Interviewer: The target is a NUDIX hydrolase from Saprospirales, possibly one domain of it: MVILRHQQHFLLLKRIKPPYVGSYLPVGGKLEPFEDPRTAAIRELKEETGLEITALKYGGSLMESSPIDYNWQCNIYIADIDFIVPPPCPEGDLEWIAFADVPNVPTPPTDFTVYQYLMEEKPFAFNAVYDAEMNLVFMDEELTGIRILG

The starting binder is a nanobody: QVQLQESGGGLVQTGGSLRLSCKASGRSPSAYDMAWSRQAPGKQREFVASINHTGRYTYYSGSVKGRFTVSRDNAKETVYLQMNDLKPEDSAVYYCAAWPLGSYSPYDDDYTYWGRGTQVTVSS

Co-folded model of the target and the binder:
């Protein structure tokens, strides 16, 4: 996933399609076969926004696991960009969200913590564990050993 | 595991109304965002409407906005699609789908639960 930043604002995707309908998420997508995460982030950024940005900073990682058929790992990049009028996006509406307003918009629980760490410029490797009903059981920050949620 | 069963399809005249239901069984549907899609013969499946796990946020495709209403009753584990002012171009198989919250990547749609579909036919 890529988090786009300009002057204390994030450009986030308000999703109109599941999952997380109505929530504000970063731009991102799945790796293609034999594709490294940085290359995937650059490609997804171009596909969703039309931007050709290669100067990505690595922000951290989020691993999610559950007892059901799904385990997921996300590499999180930051791109500092100039202001743009948000382009159309098939998955929802891209919106500029000020850092001060991030607590006031709907976000997935794990993504909210990602945004907080990025605003504070803190490195992270999150380990998030869910139950079979998709409730977050706990989330740890593995670099420090701190329990963030749960 | 979630199993989804659509009902309420059928034949209706242009300008008529139908209400589709999608009942979830297994784990609680309140942990899932839900959507309706449809597929007409020879066409790709298209998005119709979506609703978040609480029912607070709803969205519609442009072709149905103002005519269709999605809602949910989490106590009954059911999502509804109220279809008003039906047109012949609304004829399709209607599918409900569920996306579990939490561990899912929003960027990977390979892990969705789909119903079997219910036929809606709108006559002239």
């Amino acid at each position: 996933m890529v988090i786009l930043r300009h002057q204390q604002h994030f450009l986030l995707l308000k999703r109109i399609k599941p999952p997380y309908v109505g929530s504000y998420l970063p731009v991102g997508g799945k790796l293609e076969p034999f594709e490294d995460p940085r290359t995937a982030a650059i490609r997804e950024l171009k596909e969703e926004t039309g931007l050709e940005i290669t100067a990505l900073k690595y922000g951290g990682s989020l691993m999610e696991s559950s007892p059901i058929d799904y385990n997921w790992q996300c590499n999180i990049y930051i791109a500092d960009i100039d202001f743009i009028v948000p382009p159309p996006c098939p998955e929802g509406d891209l919106e500029w969200i000020a850092f001060a307003d991030v607590p006031n918009v709907p976000t997935p629980p794990t993504d909210f913590t990602v945004y907080q760490y990025l605003m504070e410029e803190k490195p992270f490797a999150f380990n998030a564990v869910y139950d079979a009903e998709m409730n977050l059981v706990f989330m740890d920050e593995e670099l420090t050993g701190i329990r963030i949620l749960g | 595991q979630v199993q989804l069963q659509e009902s309420g399809g059928g034949l209706v005249q242009t300008g008529g109304s139908l209400r589709l239901s999608c009942k979830a069984s297994g784990r609680s549907p309140s942990a899932y965002d839900m959507a309706w899609s449809r597929q007409a013969p020879g066409k790709q499946r298209e998005f119709v409407a979506s609703i978040n796990h609480t029912g607070r946020y709803t969205y519609y495709s442009g072709s149905v906005k103002g005519r269709f209403t999605v809602s949910r009753d989490n106590a009954k584990e059911t999502v509804y699609l109220q279809m008003n002012d039906l047109k012949p171009e609304d004829s399709a198989v209607y599918y409900c789908a569920a996306w579990p919250l939490g561990s899912y990547s929003p960027y990977d749609d390979d892990y969705t639960y789909w119903g079997r579909g219910t036929q809606v036919t709108v006559s002239s």

Numbering sequentially along each chain, how does it sit?

Designer: Binder CDR1, CDR2 and Trp99 gather around the target loop from Pro18 to Val21. CDR3 also reaches target Tyr70, Trp72 and Gly28 to Lys30. Every structure here, and every gain, loss or unchanged result, is a computed estimate, not a measurement.

Interviewer: What about Ile51Leu, Tyr104Phe and Tyr107His? Ile51 grazes target Val21, Tyr104 grazes Glu64 and Tyr70, and Tyr107 rests on Gly28 and Gly29.

Designer: The variant ranks lower, with no reliable pose to explain why. The starting design stays.

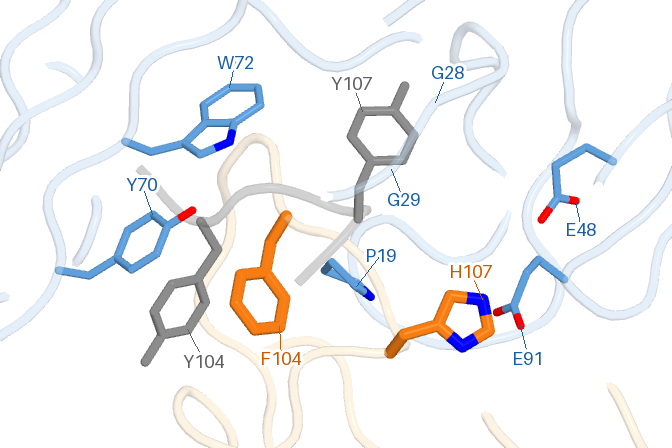
Tyr104Phe and Tyr107His, overlaid on the earlier pose near target Gly28, Gly29 and Tyr70, with old side chains gray, new ones orange and target residues blue. Each close-up shows one of several predicted models, with close polar atoms joined by dashes; the text goes by what most predictions agree on, which may be fewer bonds.

Interviewer: And Ser103Ile, Tyr104Gly and Asp108Ser? Ser103 touches target Tyr70, Tyr104 skims it, and Asp108 forms a salt bridge with Lys30.

Designer: A large predicted gain makes this the best design so far. The binder shifts. Ile103 packs against target Met1, Leu25, Glu64 and Pro108, and its backbone hydrogen-bonds to Glu64 and Tyr70. The Gly104 backbone also bonds to Tyr70, while Ser108 meets Trp72. Removing the ring at 104 may let the loop settle closer, though the replacements share the credit.

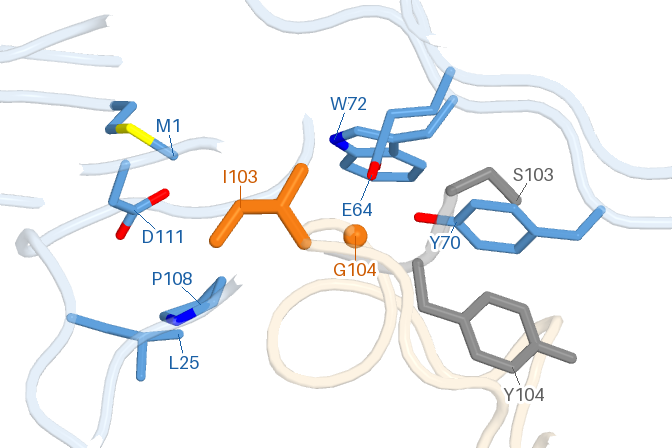
Ser103Ile and Tyr104Gly, with the binders superimposed, near target Leu25, Glu64 and Tyr70.

Interviewer: From there, Pro100Trp, Gly104Met and Tyr107Ser? Pro100 and Gly104 contact target Tyr70; Tyr107 bonds to the Pro26 backbone and lies against Gly28, Gly29 and Trp72.

Designer: Predicted binding is much weaker, and no dependable pose emerges. Changing both a proline and a glycine could disturb the loop's shape.

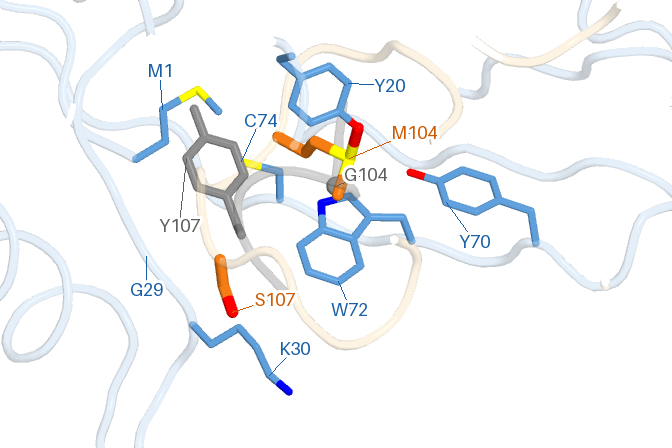
Tyr107Ser and Gly104Met near target Gly29, Tyr70 and Trp72.

Interviewer: What of Arg27Trp, Ser50Ala and Gly104Asn? Arg27 touches target Ile68 and pairs with Asp69, Ser50 brushes Val21, and Gly104 bonds to Tyr70.

Designer: It ranks far lower. Trp27 finds no lasting contact and Ala50 touches target Pro18. Asn104 bonds to Glu64 and Tyr70 and packs on Trp72 and Cys74, but those additions may not offset losing the salt bridge and glycine's flexibility.

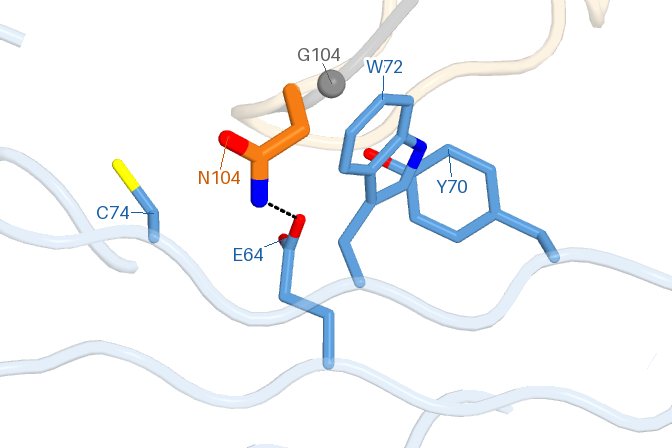
Gly104Asn beside target Glu64, Tyr70, Trp72 and Cys74.

Interviewer: Take Ile103Trp, Gly104Tyr and Tyr111Trp. Ile103 and Gly104 make backbone bonds to target Tyr70; Tyr111 packs on Tyr70 and Trp72 and bonds to the Asn71 backbone.

Designer: The predicted loss is large. The binder moves: Trp103 reaches target Leu62 and Asp111, and Trp111 trades Trp72 for Asp69. Neither Trp103 nor Tyr104 keeps its backbone bond to Tyr70, suggesting that the rings crowd the loop out of position.

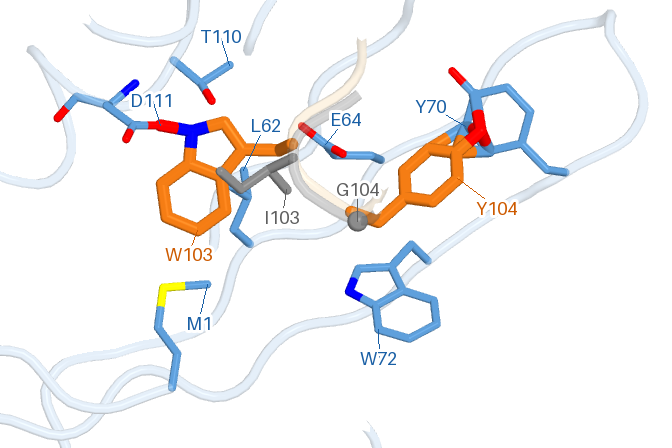
Ile103Trp and Gly104Tyr near target Leu62, Glu64 and Tyr70.

Interviewer: How about Asp33Glu, His53Lys and Tyr111Phe? Asp33 bonds to the target Tyr20 backbone, His53 has no stable contact, and Tyr111 meets Tyr70, Asn71 and Trp72.

Designer: Predicted binding is stronger, so this becomes the best design so far. Glu33 keeps its bond and adds packing on target Pro19. Lys53 bonds to Asn135 and the backbones of Glu133 and Met134, plausibly through its long reach. Phe111 retains the aromatic packing without the Asn71 bond. Binder Arg27 loses its salt bridge but bonds to the target Pro67 backbone. No replacement is isolated as the cause.

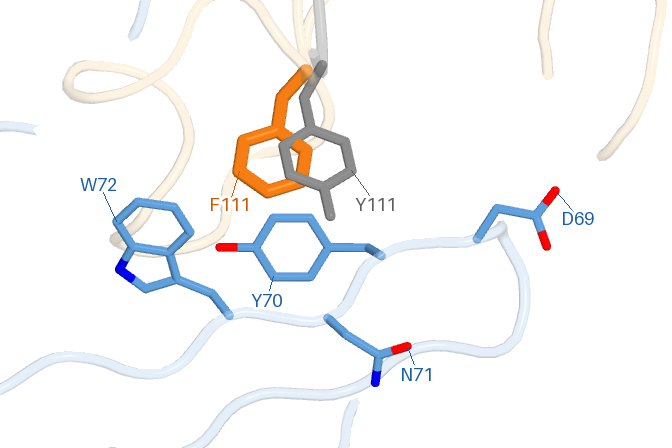
Tyr111Phe beside target Tyr70, Asn71 and Trp72.

Interviewer: Building on that, Leu101Asp, Gly102Ser and Asp110Arg? Leu101 packs on target Tyr20, the Gly102 backbone bonds to it, and Asp110 pairs with Lys30.

Designer: Together they are predicted to be very damaging. Asp101 bonds to target Tyr20 and Ser102 to Tyr20 and Tyr70, but Arg110 has no steady partner. Reversing the charge opposite Lys30 probably costs something, and binder Ile103 also loses its Tyr70 bond.

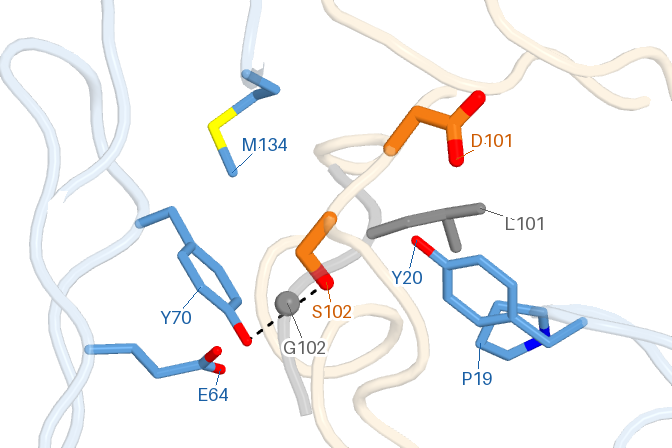
Gly102Ser and Leu101Asp near target Tyr20 and Tyr70.

Interviewer: And Trp99Tyr, Ser105Ala and Pro106Ala? Trp99 covers target Pro18 and Pro19, Ser105 skims Pro19 and Tyr70, and Pro106 touches Arg15, Pro19 and Tyr20.

Designer: These are predicted to be tolerated, ranking about level, and are not carried forward. Tyr99 covers the same prolines, Ala105 stays marginal, and Ala106 keeps only target Arg15. A smaller aromatic ring seems sufficient at 99.

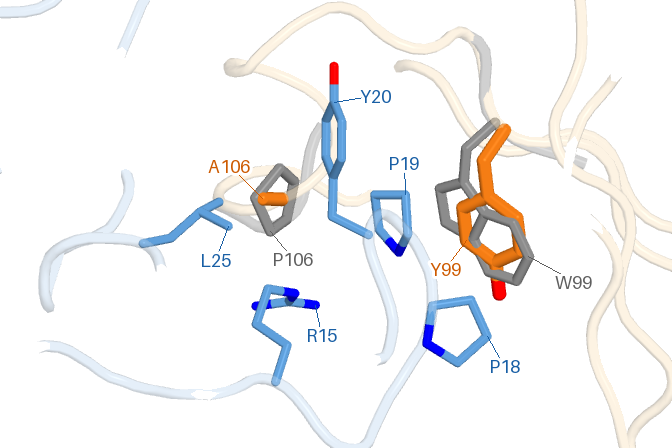
Pro106Ala and Trp99Tyr near target Arg15, Pro18 and Pro19.

Interviewer: Consider Tyr107Leu, Ser108Val and Phe111Ile. All the old residues touch target Trp72; Tyr107 also meets Pro26, Gly28 and Gly29, and Phe111 meets Tyr70.

Designer: The variant is predicted to bind far more weakly. Leu107 reaches target Met1 and keeps the glycines, but loses Trp72 and the Pro26 bond. Val108 adds Lys30, while Ile111 loses Tyr70. Branched side chains may cover these surfaces less well than flat rings.

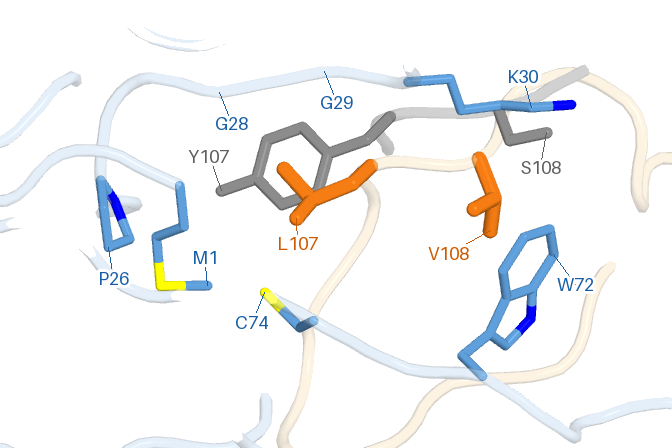
Tyr107Leu and Ser108Val near target Gly28, Lys30 and Trp72.

Interviewer: What about Tyr32Phe, Leu101Met and Gly102Arg? Tyr32 rests on target Ile68, while Leu101 and Gly102 engage Tyr20.

Designer: That brings a large predicted loss. In a shifted pose, Phe32 loses contact, Met101 adds target Tyr70, Tyr130 and Met134, and Arg102 forms salt bridges with Glu64 and Asp111. However, the backbone bond from 102 to Tyr20 goes, and binder Phe47 leaves target Pro18 and Val21. Accommodating arginine may disrupt the wider fit.

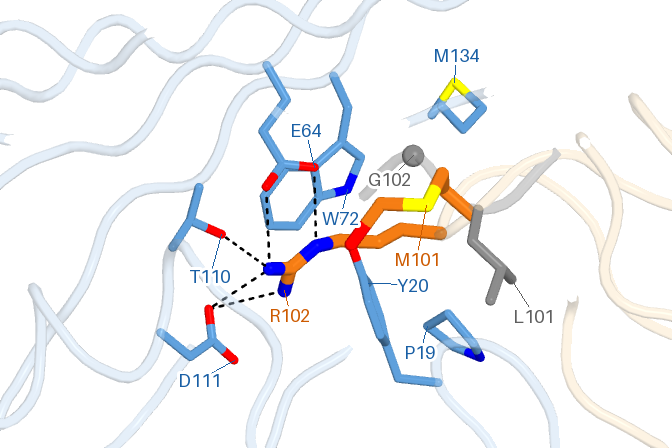
Gly102Arg and Leu101Met, with the binders superimposed, near target Tyr20, Glu64 and Asp111.

Interviewer: And Lys53His, Gly102Leu and Ile103Ser? Lys53 bonds to target Glu133 through Asn135, Gly102 bonds to Tyr20, and Ile103 sits among Met1, Leu25, Leu62, Glu64 and Pro108.

Designer: This ranks much lower. His53 loses those bonds, Leu102 trades target Tyr20 for Tyr130 and Met134, and Ser103 bonds to Glu64 but gives up the packing and the Tyr70 bond. Any of these could contribute.

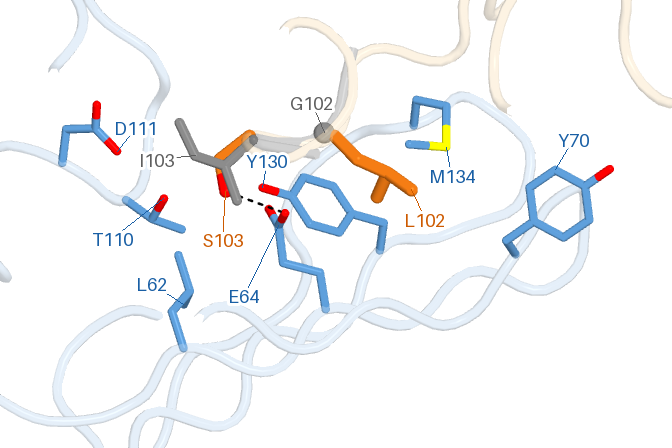
Ile103Ser and Gly102Leu near target Glu64, Tyr130 and Met134.

Interviewer: How do Ala35Lys, Gly104Leu and Phe111Leu fare? Ala35 touches target Pro18, Gly104 bonds to Tyr70, and Phe111 packs on Tyr70 and Trp72.

Designer: Predicted binding is far weaker, without a trustworthy pose. Crowding at 35 or 104 is possible, but there are no contacts to confirm it.

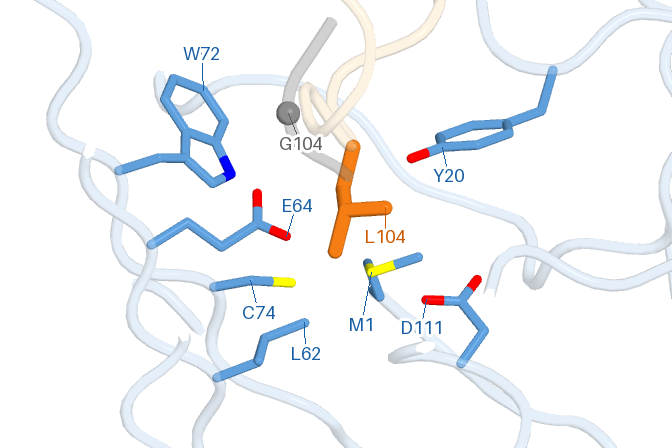
Gly104Leu near target Glu64, Trp72 and Cys74.

Interviewer: What of Trp99Tyr, Ile103Asp and Pro106Ala? Trp99 covers target Pro18 and Pro19, Ile103 sits in its largely hydrophobic pocket, and Pro106 touches Arg15, Pro19 and Tyr20.

Designer: Predicted binding is essentially unchanged, and the best design so far stays. Tyr99 and Ala106 behave as before. Asp103 lies near the like charges of target Glu64 and Asp111, yet still packs on Met1 and Leu62 and keeps its backbone bonds to Glu64 and Tyr70. Those bonds may matter more than a hydrophobic side chain.

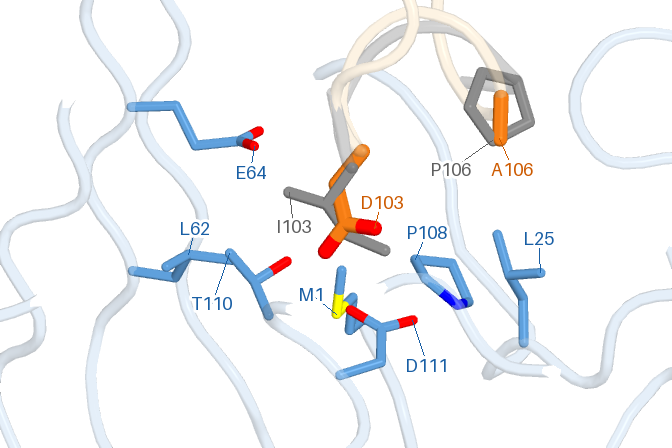
Ile103Asp and Pro106Ala near target Leu62, Glu64 and Asp111.

Interviewer: Take Gly104Ser, Ser105Thr and Tyr107Arg. Gly104 bonds to target Tyr70, Ser105 brushes Pro19 and Tyr70, and Tyr107 spans Pro26, Gly28, Gly29 and Trp72.

Designer: The set is predicted to be strongly damaging. Ser104 loses the Tyr70 bond, and Thr105 touches target Tyr20. Arg107 keeps the Pro26 bond but loses the packing and approaches Arg15, which probably repels it. Even serine may be too much at 104.

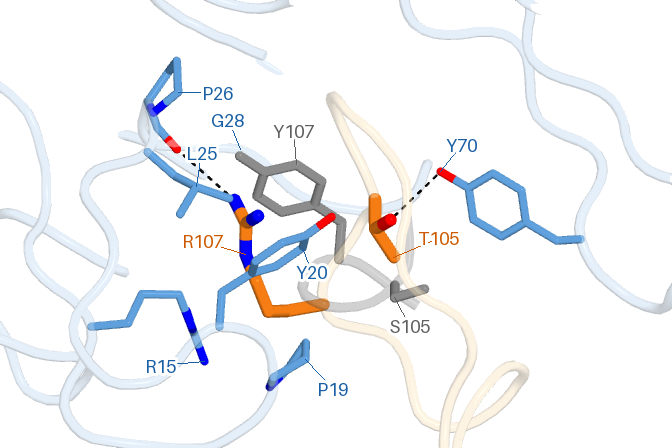
Tyr107Arg and Ser105Thr near target Arg15, Tyr20 and Pro26.

Interviewer: And Tyr107Arg with Leu101Tyr and Gly102Ser? Tyr107 lies on the target glycines, while Leu101 and Gly102 hold Tyr20.

Designer: It ranks far lower. Arg107 packs on target Leu25 and Val27 through Gly29, but remains near Arg15. Tyr101 and Ser102 make only glancing contacts, and binder Glu33 and Ala35 lose their hold on target Pro18 to Tyr20. Repulsion and a loosened grip on that loop could both matter.

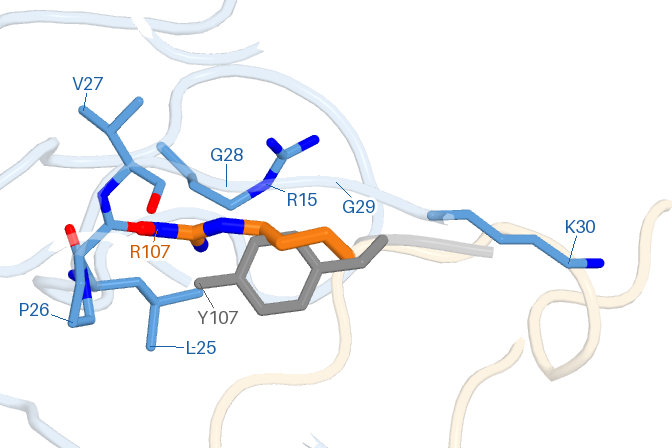
Tyr107Arg beside target Arg15, Leu25, Gly28 and Gly29.

Interviewer: How about Pro100Ala, Leu101Met and Ile103Thr? Pro100 packs on target Tyr70, Leu101 on Tyr20, and Ile103 bonds to Glu64 and Tyr70 from its pocket.

Designer: The predicted loss is large. Ala100 makes no steady contact, Met101 moves to target Pro19, and Thr103 merely grazes Lys30. The loop seems to leave its seat, perhaps for want of proline's stiffness.

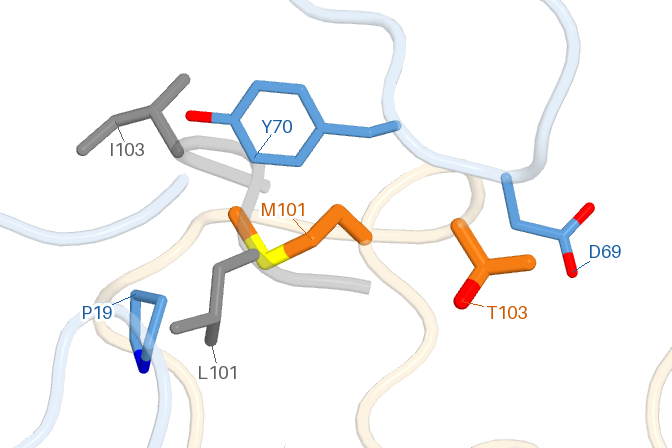
Ile103Thr and Leu101Met, with the binders superimposed, near target Pro19, Asp69 and Tyr70.

Interviewer: What about Arg27Lys, Ser105Val and Phe111Val? Arg27 contacts target Pro67 and Ile68, Ser105 skims Pro19 and Tyr70, and Phe111 rests on Tyr70 and Trp72.

Designer: This is predicted to bind much more weakly. Lys27 preserves the contacts and Val105 packs on target Pro19 and Tyr70. Val111 loses touch, however, and binder Tyr107 leaves target Trp72. Valine is probably too short to replace the ring.

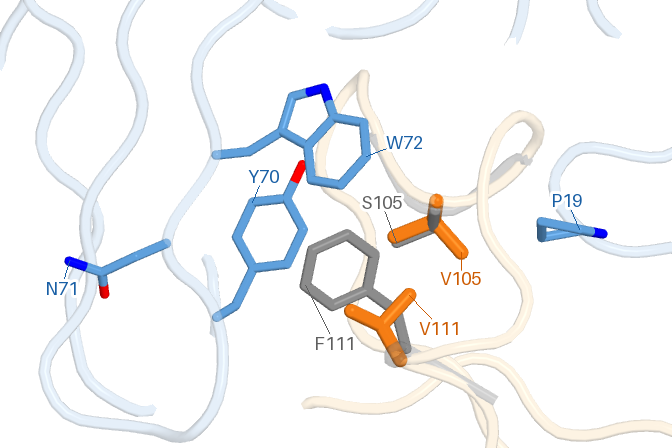
Ser105Val and Phe111Val near target Pro19, Tyr70 and Trp72.

Interviewer: And Glu33Leu, Lys53His and Pro100Leu? Glu33 engages target Pro19 and Tyr20, Lys53 bonds to Glu133 through Asn135, and Pro100 touches Tyr70.

Designer: Predicted binding is much weaker, and no credible pose results. Lost hydrogen bonds or an altered loop shape are possible causes.

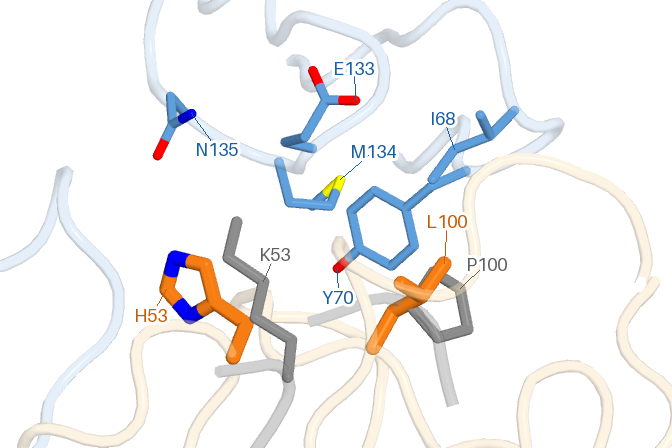
Pro100Leu and Lys53His near target Tyr70, Glu133 and Asn135.

Interviewer: Which design is best overall?

Designer: The one carrying Asp33Glu, His53Lys, Ser103Ile, Tyr104Gly, Asp108Ser and Tyr111Phe. It ranks far higher than the start, with a confidently predicted interface: QVQLQESGGGLVQTGGSLRLSCKASGRSPSAYEMAWSRQAPGKQREFVASINKTGRYTYYSGSVKGRFTVSRDNAKETVYLQMNDLKPEDSAVYYCAAWPLGIGSPYSDDFTYWGRGTQVTVSS

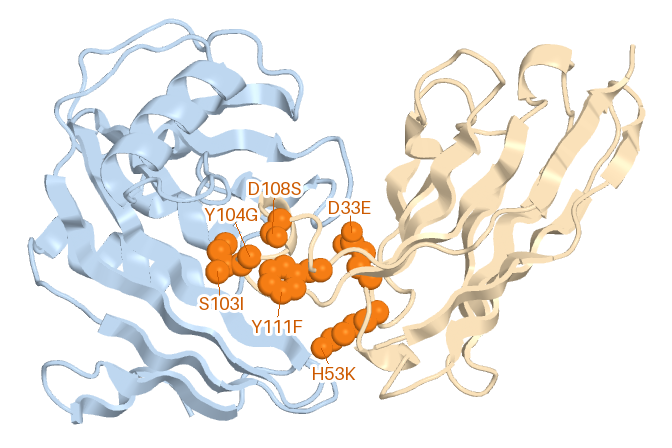
The final complex, with the target pale blue, the binder pale orange and side chains that differ from the start as orange spheres.

Interviewer: What does this target want from a binder?

Designer: The predictions favor a CDR3 whose backbone lies close against target Tyr20, Glu64 and Tyr70, with binder proline at 100, leucine at 101 and glycine at 102 and 104. Isoleucine suits 103, though aspartate is tolerated with the backbone bonds intact. They also favor aromatic rings: tryptophan or tyrosine at 99 over target Pro18 and Pro19, tyrosine at 107 over Gly28 and Gly29, and phenylalanine at 111 against Tyr70 and Trp72. Around the edges, binder Glu33, Lys53 and Asp110 supply polar links to target Tyr20, Glu133 through Asn135, and Lys30, respectively.

Because replacements come in groups, individual preferences remain inferences. Still, the predictions argue against replacing those glycines or Pro100, removing the rings at 107 and 111, or putting positive charge near target Arg15 or Lys30. Extra contacts do not appear to compensate for unseating the loop.